# Design review: a minibinder on SsrA-binding protein from Bacillus cereus

The binder covers a surface of SsrA-binding protein that has a greasy middle and a charged rim. The middle is built from phenylalanines and aliphatic side chains on a strand and two helices; the rim carries many lysines and arginines and a few glutamates. In bacteria, this protein works with tmRNA to rescue stalled ribosomes.

Target, SsrA-binding protein from Bacillus cereus: MPKGTGKVIAQNKKAFHDYFIEETYEAGLVLQGTEIKSIRAGRVNLKDAFARVHNGEVWVHNMHINTYEQGNRFNHDPLRTRKLLLHKKEIDKLAGAAKETGYALVPLRIYLKNGFAKMALGLAKGKKQYDKRHDLKEKEAKREIARAFRDRQKM

Starting binder, a 93-residue helical minibinder: SQDEAMAQILRDALQFVQDNADAFSKDSDDEPALFDAMLGLDVRVFRMLRENGISLDDPVVQVLERLMDLLYEERRPEVFIRLLRIMIEMYEQ

Folding the sequences together gives this model.
Amino acid sequence: MPKGTGKVIAQNKKAFHDYFIEETYEAGLVLQGTEIKSIRAGRVNLKDAFARVHNGEVWVHNMHINTYEQGNRFNHDPLRTRKLLLHKKEIDKLAGAAKETGYALVPLRIYLKNGFAKMALGLAKGKKQYDKRHDLKEKEAKREIARAFRDRQKM
Amino acid sequence: SQDEAMAQILRDALQFVQDNADAFSKDSDDEPALFDAMLGLDVRVFRMLRENGISLDDPVVQVLERLMDLLYEERRPEVFIRLLRIMIEMYEQ
């Protein structure tokens, strides 16, 4: 993403552990009630969020936006499904790409741009489920490199 | 060849980190800049792997993925660069 895209509200750091990110898209958000206030307060969690293409639209699921503290029993569902705003050409491309095995649409960032909430949506390929990430010291990394090249030669 | 393509991917990744070293460095407190730099690196590497038909199961790709995770976690671009040079040299010999 280019620098200076506005104030960053939330980032999905887990995404880099779970996915290889192929491409990013800027999407608008269709919000309700006081959700924009909660977003501006940083009360957004993207950890388990994902997006799906359905009937020519893109929808984000499991994006948690805290209820506003003046709330009562009529507060919004913090995990409600929300519509994303993308250009039609972008939606068509995401629909096609998401059909490939192992691909996912992953919310990467929420930010404010010109007073509007925006999302960086990632087209991502899942990494292997087994622990691919571990804390490597430089010595261990050199051994891993040597092993990988030996294993490549056997292929 | 896929070996030539993989070596070029490693060179491009190394250059990207060199060009953006400040954003990756632990001397920076700019978390959004780190996130943007990491996204840029991911997109660049994955696109090249896909364009050249290189499997994500390739052992060298798996090491590259782990080194990229380490770069993000430890914020030591000089270590990343040093390790990538080692990998590149293995293709050049």
């Amino acid at each position: 993403m280019p620098k200076g895209t506005g104030k960053v509200i939330a980032q999905n750091k887990k995404a880099f552990h779970d996915y290889f990110i192929e491409e990013t898209y800027e999407a608008g958000l269709v919000l309700q009630g006081t959700e924009i206030k909660s977003i501006r307060a940083g009360r957004v969690n993207l950890k388990d969020a994902f997006a799906r293409v359905h009937n020519g639209e893109v929808w984000v699921h499991n994006m948690h936006i805290n209820t506003y503290e003046q709330g009562n029993r009529f507060n919004h569902d913090p995990l409600r499904t929300r519509k994303l705003l993308l250009h039609k050409k972008e939606i068509d491309k995401l629909a096609g790409a998401a059909k490939e095995t192992g691909y996912a649409l992953v919310p990467l960032r929420i930010y404010l741009k010109n007073g509007f909430a925006k999302m960086a949506l990632g087209l991502a390929k899942g990494k292997k489920q087994y622990d691919k990430r571990h804390d490597l010291k430089e010595k261990e990394a050199k051994r891993e490199i040597a092993r990988a090249f030996r294993d490549r030669q056997k292929m | 060849s896929q070996d030539e393509a993989m070596a070029q991917i490693l060179r491009d990744a190394l250059q990207f980190v060199q060009d953006n070293a400040d954003a990756f460095s632990k001397d920076s407190d700019d978390e959004p800049a780190l996130f943007d730099a990491m996204l840029g690196l991911d997109v660049r590497v994955f696109r090249m792997l896909r364009e050249n038909g290189i499997s994500l199961d390739d052992p060298v790709v798996q090491v590259l993925e782990r080194l990229m995770d380490l770069l993000y976690e430890e914020r030591r671009p000089e270590v990343f660069i040093r390790l990538l040079r080692i990998m590149i040299e293995m293709y050049e010999q």

Every structure and every change in binding described here was computed by a model; none was observed in an experiment.

In the starting model, binder helix 2 lay across target residues F16, F20 and I21, with F35, L39, D42 and F46 facing them. Binder helices 3 and 4 covered a second patch around target A141, I145, A148 and F149. Salt bridges framed both areas: binder D36 with target R109, R50 with E22, R66 with E144, and R82 with E138.

## 1. D42->S with M90->E

Binder D42, on helix 2, touched target F16, F20 and I21, and its side chain hydrogen-bonded to the backbone of I21. Binder M90, on helix 4, lay against target F149. Relative to the current lead, the two mutations together were predicted not to alter the association with the target, so the start remained the lead. S42 kept the hydrogen bond but lost the packing, and E90 still touched F149. The surviving hydrogen bond may have offset the smaller side chain's lost contact.

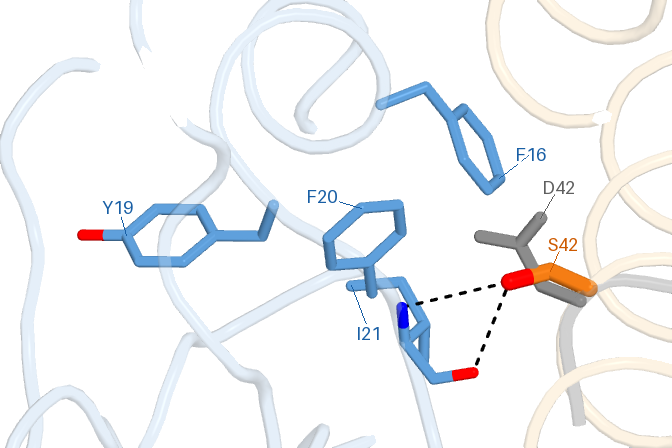
D42->S on the binder, with the old side chain gray, the new one orange and target residues F16, Y19, F20 and I21 blue. Throughout, dashed lines are the polar contacts of just the one model drawn; only those that persist from model to model count as bonds in the text.

## 2. F46->N

Binder F46, on helix 2, rested on target F20, E22 and K125. The predicted affinity conferred by F46->N roughly equaled that of the current lead, and the mutation was not kept. N46 let go of K125 but touched I21, and its side chain hydrogen-bonded to the I21 backbone. Nearby, binder D42 lost its contacts with F16 and F20. A new polar bond probably made up for the lost aromatic surface.

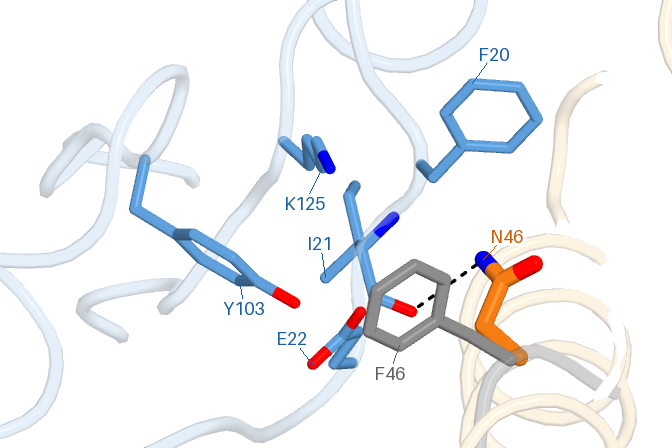
F46->N on the binder, with target residues F20, I21, E22, Y103 and K125.

## 3. P32->V

Binder P32, near the start of helix 2, sat against target V8. The model's verdict on P32->V was that it seems to help binding, by a plain margin, and V32 was carried forward into a new lead. V32 made the same contact with V8, while neighboring E31 lost its packing on target K13. Valine is nonpolar, as proline is, which suits V8, but the contacts do not explain the improvement.

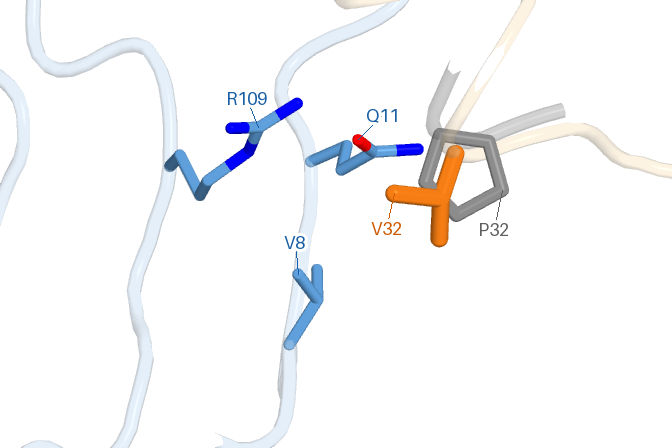
P32->V on the binder, with target residues V8, Q11 and R109.

## 4. L83->V

Binder L83, on helix 4, touched target A141 and I145. L83->V was predicted to be binding-neutral, and L83 stayed. The shorter V83 reached only A141, but binder M90 moved onto I145 and A146. That neighbor's new contacts may have covered for the lost reach.

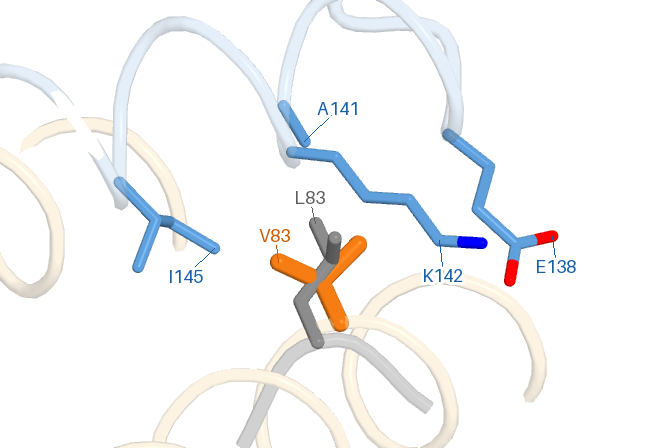
L83->V on the binder, with target residues E138, A141, K142 and I145.

## 5. L67->W

Binder L67, on helix 3, made only marginal contact with target A141. Relative to the current lead, L67->W was predicted to leave the association with the target unchanged, and it was dropped. W67 covered L136, A141 and I145 and hydrogen-bonded to E144. Meanwhile binder L83 lost I145, and M87 lost F149. The large ring probably gained contact partly at its neighbors' expense.

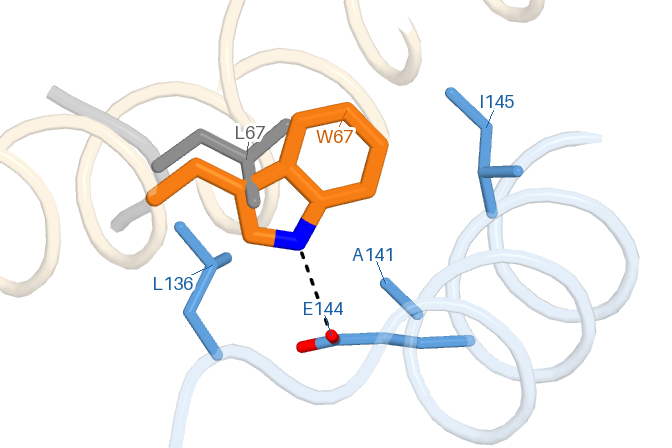
L67->W on the binder, with target residues L136, A141, E144 and I145.

## 6. L39->E

Binder L39, in the middle of helix 2, was in contact with target M1, F16, I21 and T24. The predicted affinity conferred by L39->E trailed that of the current lead by a large margin, and L39 was retained. The model could not place this variant reliably, so its contacts cannot be read. A likely reason is that glutamate put a negative charge where a nonpolar side chain had met F16 and I21.

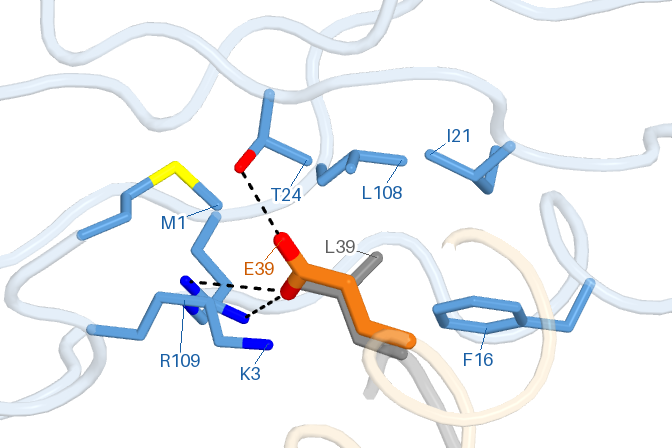
L39->E on the binder, with target residues M1, K3, F16, I21, T24, L108 and R109.

## 7. M38->S

Binder M38, on helix 2, lay against target F16. By prediction, M38->S seems not to matter for binding, and the lead stood. S38 still touched F16. Binder D69 gained a hydrogen bond to target Y130, while F35, L39 and L56 each lost a contact. The methionine's extra length was apparently not essential here.

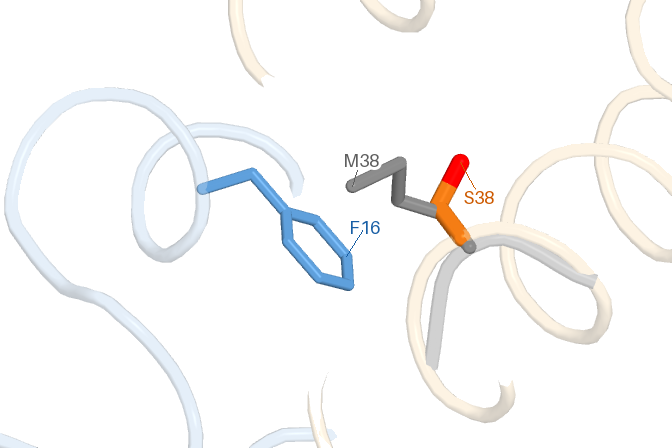
M38->S on the binder, with target residue F16.

## 8. R82->Y

Binder R82, on helix 4, formed a salt bridge with target E138. R82->Y was predicted to be neutral for binding, and the arginine stayed. Y82 gave up the salt bridge but lay against E138 and K142 and hydrogen-bonded to K142. The new polar and packing contacts plausibly balanced the lost charge pair.

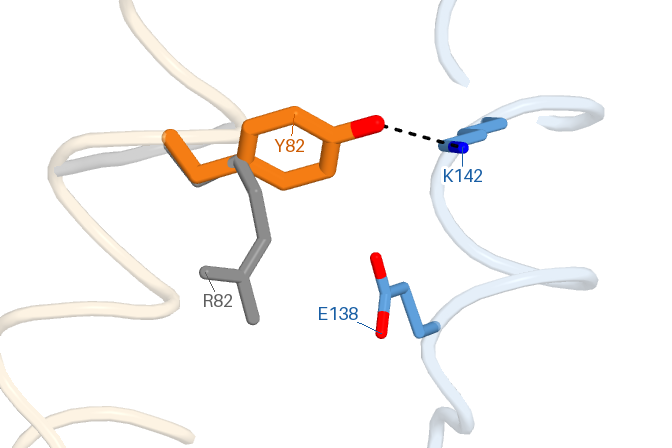
R82->Y on the binder, with target residues E138 and K142.

## 9. M87->W

Binder M87, on helix 4, touched target I145 and F149. Relative to the current lead, M87->W was predicted to cause no change in the association with the target, and it was not adopted. W87 kept I145 but lost F149, and binder V60 lost F149 too. Elsewhere, binder Q2 gained a hydrogen bond to R152. A bigger ring did not bring broader contact, which may be why it offered no advantage.

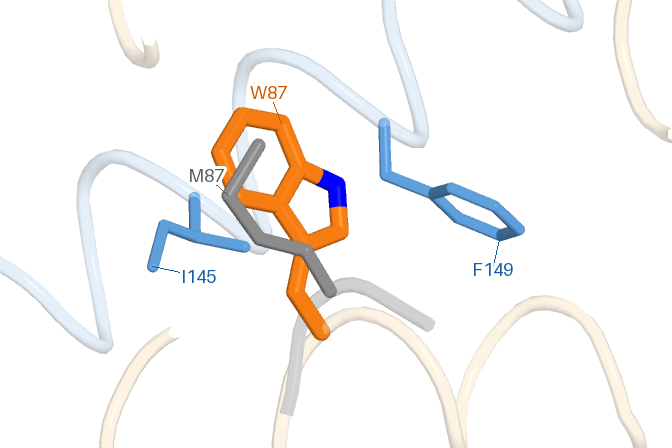
M87->W on the binder, with target residues I145 and F149.

## 10. F35->K

Binder F35, on helix 2, was surrounded by target Q11, N12, F16, L108 and R109. The affinity predicted for F35->K fell far short of the current lead's, and F35 was kept. Again the model gave no dependable placement, so no new contacts can be described. Lysine removes the aromatic ring that met F16 and L108 and adds a positive charge close to R109, a likely double penalty.

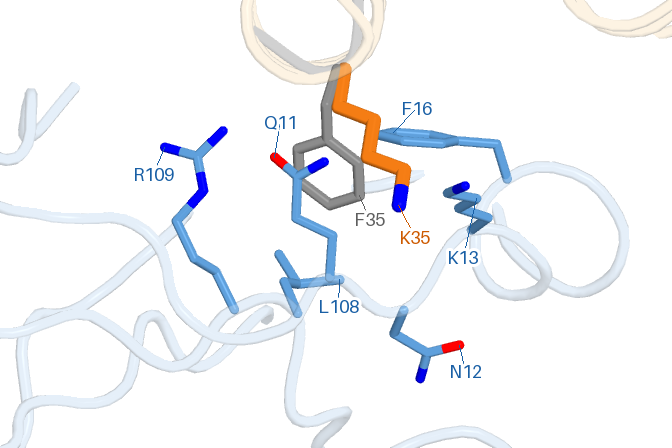
F35->K on the binder, laid onto the earlier design's pose, with target residues Q11, N12, K13, F16, L108 and R109.

## 11. Y72->F

Binder Y72, on helix 3, rested on target K13 and F16. In the model's estimate, Y72->F seems not to matter for binding, and the lead was unchanged. F72 held both contacts. The tyrosine hydroxyl had made no recorded hydrogen bond to the target, so losing it probably cost little.

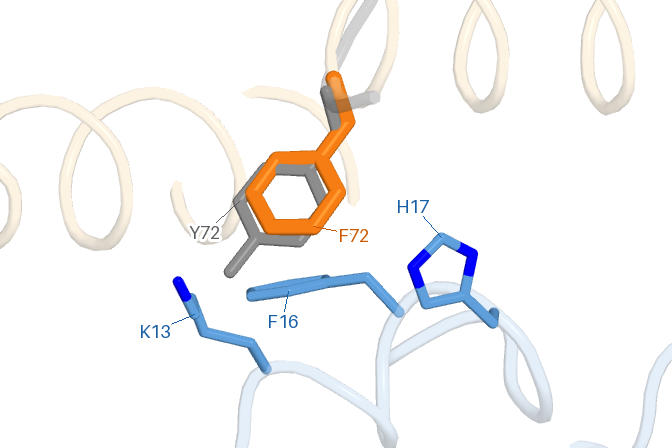
Y72->F on the binder, with target residues K13, F16 and H17.

## 12. L39->H with E74->N

Binder L39 still touched target M1, F16, I21 and T24; binder E74, on helix 3, was only just within reach of target D135. The pair was predicted to be binding-neutral, and neither mutation was carried forward. H39 kept M1 and F16, lost I21 and hydrogen-bonded to T24, while N74 had no lasting contact. Unlike glutamate, histidine is aromatic and can be uncharged, which may explain why it was tolerated beside F16.

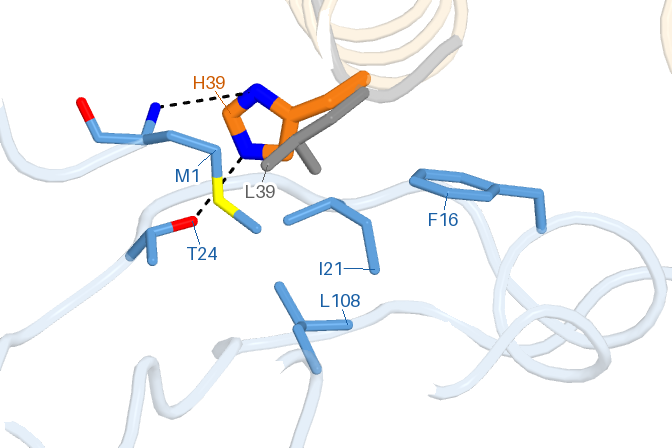
L39->H on the binder, with target residues M1, F16, I21, T24 and L108.

## 13. D42->N

Binder D42 touched target F16 and F20, and its side chain hydrogen-bonded to the I21 backbone. Relative to the current lead, D42->N was predicted to strengthen the association with the target by a large margin, and N42 joined V32 in a new lead. N42 kept both phenylalanine contacts and hydrogen-bonded to the backbone of Y19 as well as I21. The backbone of binder E31 also gained a hydrogen bond to Q11. Asparagine is about the size of aspartate but uncharged, which probably suits this mix of aromatic rings and backbone.

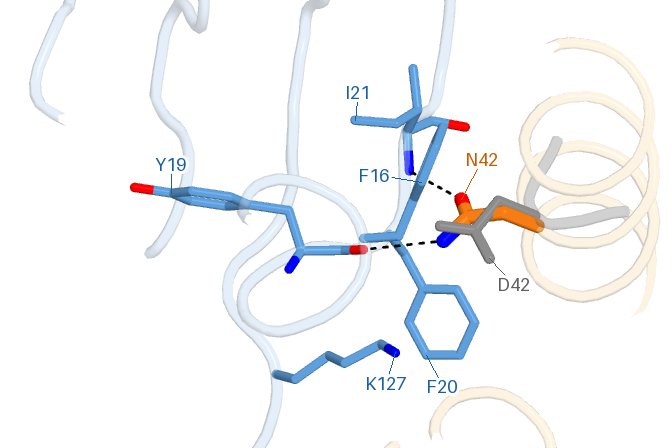
D42->N on the binder, with target residues F16, Y19, F20, I21 and K127.

## 14. V60->K

Binder V60, on helix 3, lay against target F149 and R152. The predicted affinity conferred by V60->K was plainly below that of the current lead, and V60 stayed. K60 had no steady contact, the whole binder shifted, and the salt bridge between binder D3 and target R152 was lost. Placing a positive charge near R152 probably caused repulsion.

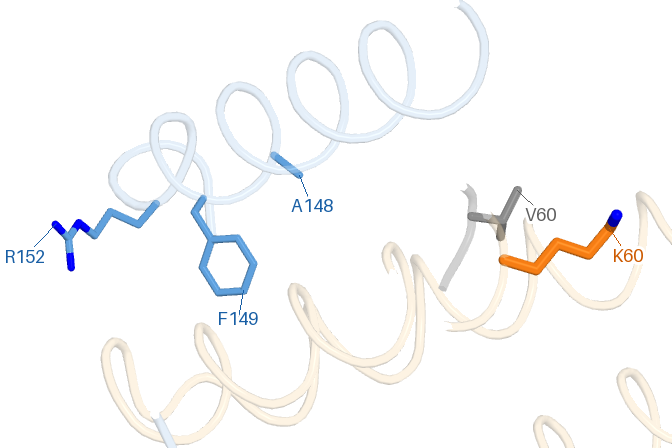
V60->K on the binder, with target residues A148, F149 and R152.

## 15. M38->Y with V45->W

On binder helix 2, M38 touched target F16 and V45 touched F20. Together these mutations seem to hurt binding badly, according to the model, and both were discarded. Y38 and W45 kept those same contacts, but binder N42 lost F16 and its bond to the Y19 backbone, and E31 lost its bond to Q11. Two larger rings may have crowded the helix, though the pair cannot be separated.

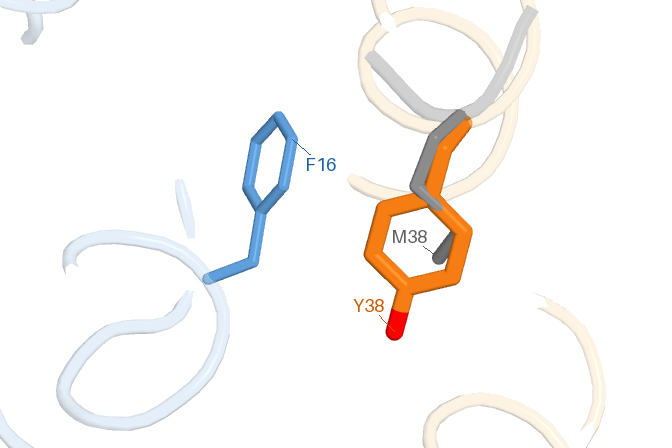
M38->Y on the binder, with target residue F16.

## 16. D36->E with E65->L

Binder D36 formed a salt bridge with target R109, and binder E65, on helix 3, touched F20 and K127. The combination was predicted to be a large loss for binding, and the lead held. E36 kept its salt bridge; L65 kept F20 but not K127. Leucine offers K127 no polar partner, which may have contributed, but neither mutation was tested alone. The N42 bond to Y19 and the E31 bond to Q11 disappeared here too.

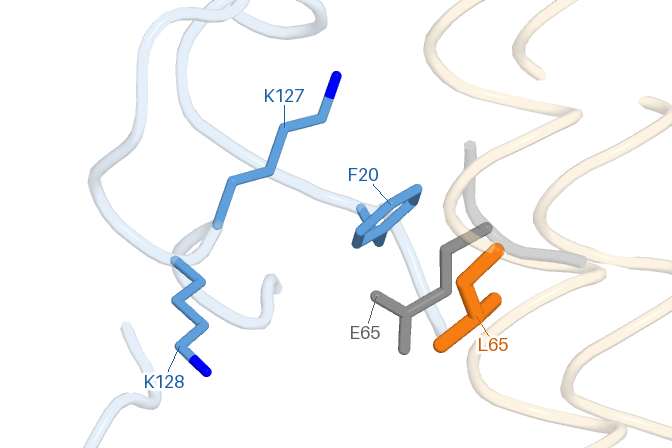
E65->L on the binder, with target residues F20, K127 and K128.

## 17. V45->I with L83->Y

Binder V45 touched target F20, and binder L83 touched A141 and I145. Relative to the current lead, this pair was predicted to weaken the association with the target severely, and it was rejected. I45 had no steady contact; Y83 kept A141 and exchanged I145 for E138. The earlier L83->V also lost I145 without a predicted penalty, so that loss alone does not explain the result. The same N42 and E31 hydrogen bonds were missing again.

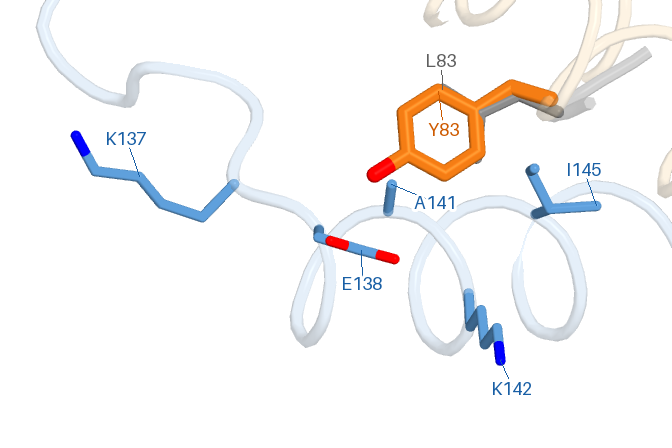
L83->Y on the binder, with target residues K137, E138, A141, K142 and I145.

## 18. M38->E with E65->S

Binder M38 touched target F16, and binder E65 touched F20 and K127. The predicted affinity conferred by the pair exceeded that of the current lead by a plain margin, and both mutations were carried forward. E38 still lay against F16, and S65 hydrogen-bonded to K127. Binder F35 gained K13, while N42 and F46 gained I21; V45 and L49 lost F20. S65 retained a polar link to K127, a plausible help, but the two contributions cannot be divided.

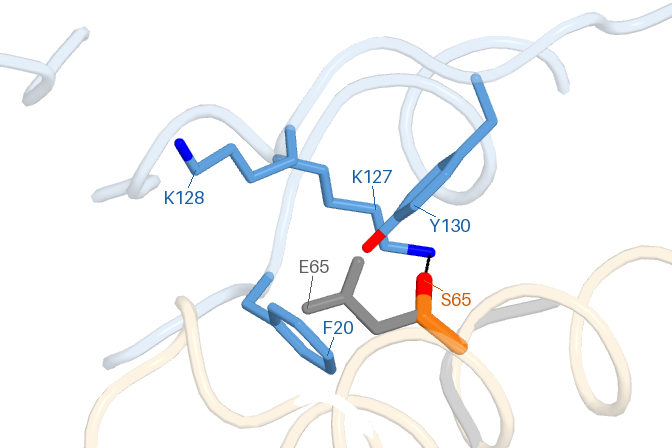
E65->S on the binder, with target residues F20, K127, K128 and Y130.

## The overall best and what this target wants

The last variant was the overall best. It carries P32->V, M38->E, D42->N and E65->S, and is predicted to bind far better than the start.

Final binder: SQDEAMAQILRDALQFVQDNADAFSKDSDDEVALFDAELGLNVRVFRMLRENGISLDDPVVQVLSRLMDLLYEERRPEVFIRLLRIMIEMYEQ

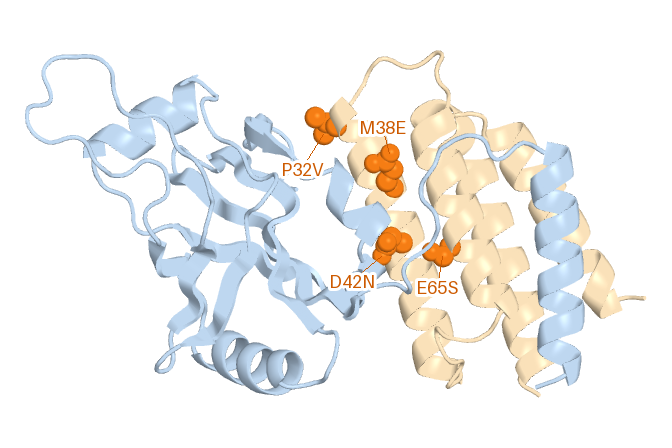
The whole final complex, with the target pale blue, the binder pale orange and the side chains that differ from the start shown as orange spheres.

The predictions favor a binder whose helix 2 sits firmly on target F16, F20 and I21. Position 35 favors a large aromatic residue; lysine there was predicted to be ruinous. Position 39 favors leucine. Histidine was tolerated alongside E74->N, but glutamate was not.

Position 42 favors asparagine, which is uncharged, touches the phenylalanines and bonds to the backbone of Y19 and I21. Serine, tried with M90->E, kept only the I21 bond and brought no predicted gain. The three pairs predicted to do far worse all lost the N42 bond to Y19 and the E31 bond to Q11. That may be a warning sign, although it could be an effect and not a cause.

Position 32 favors valine over proline, for reasons the contacts do not show. Position 38 accepted serine, and glutamate appeared in a winning pair, while tyrosine appeared in a losing one. At position 65, facing K127, a small polar serine fared well in one pair and leucine badly in another. These pairings leave the individual effects uncertain.

On helix 3, position 60 favors a nonpolar residue near F149 and R152, and an added positive charge there is best avoided. Single changes at 67, 72, 82, 83 and 87 were predicted to matter little, so enlarging side chains there is not a clear route to improvement. The salt bridges from binder R50 to E22 and R66 to E144 were never tested by mutation; keeping them is the cautious choice.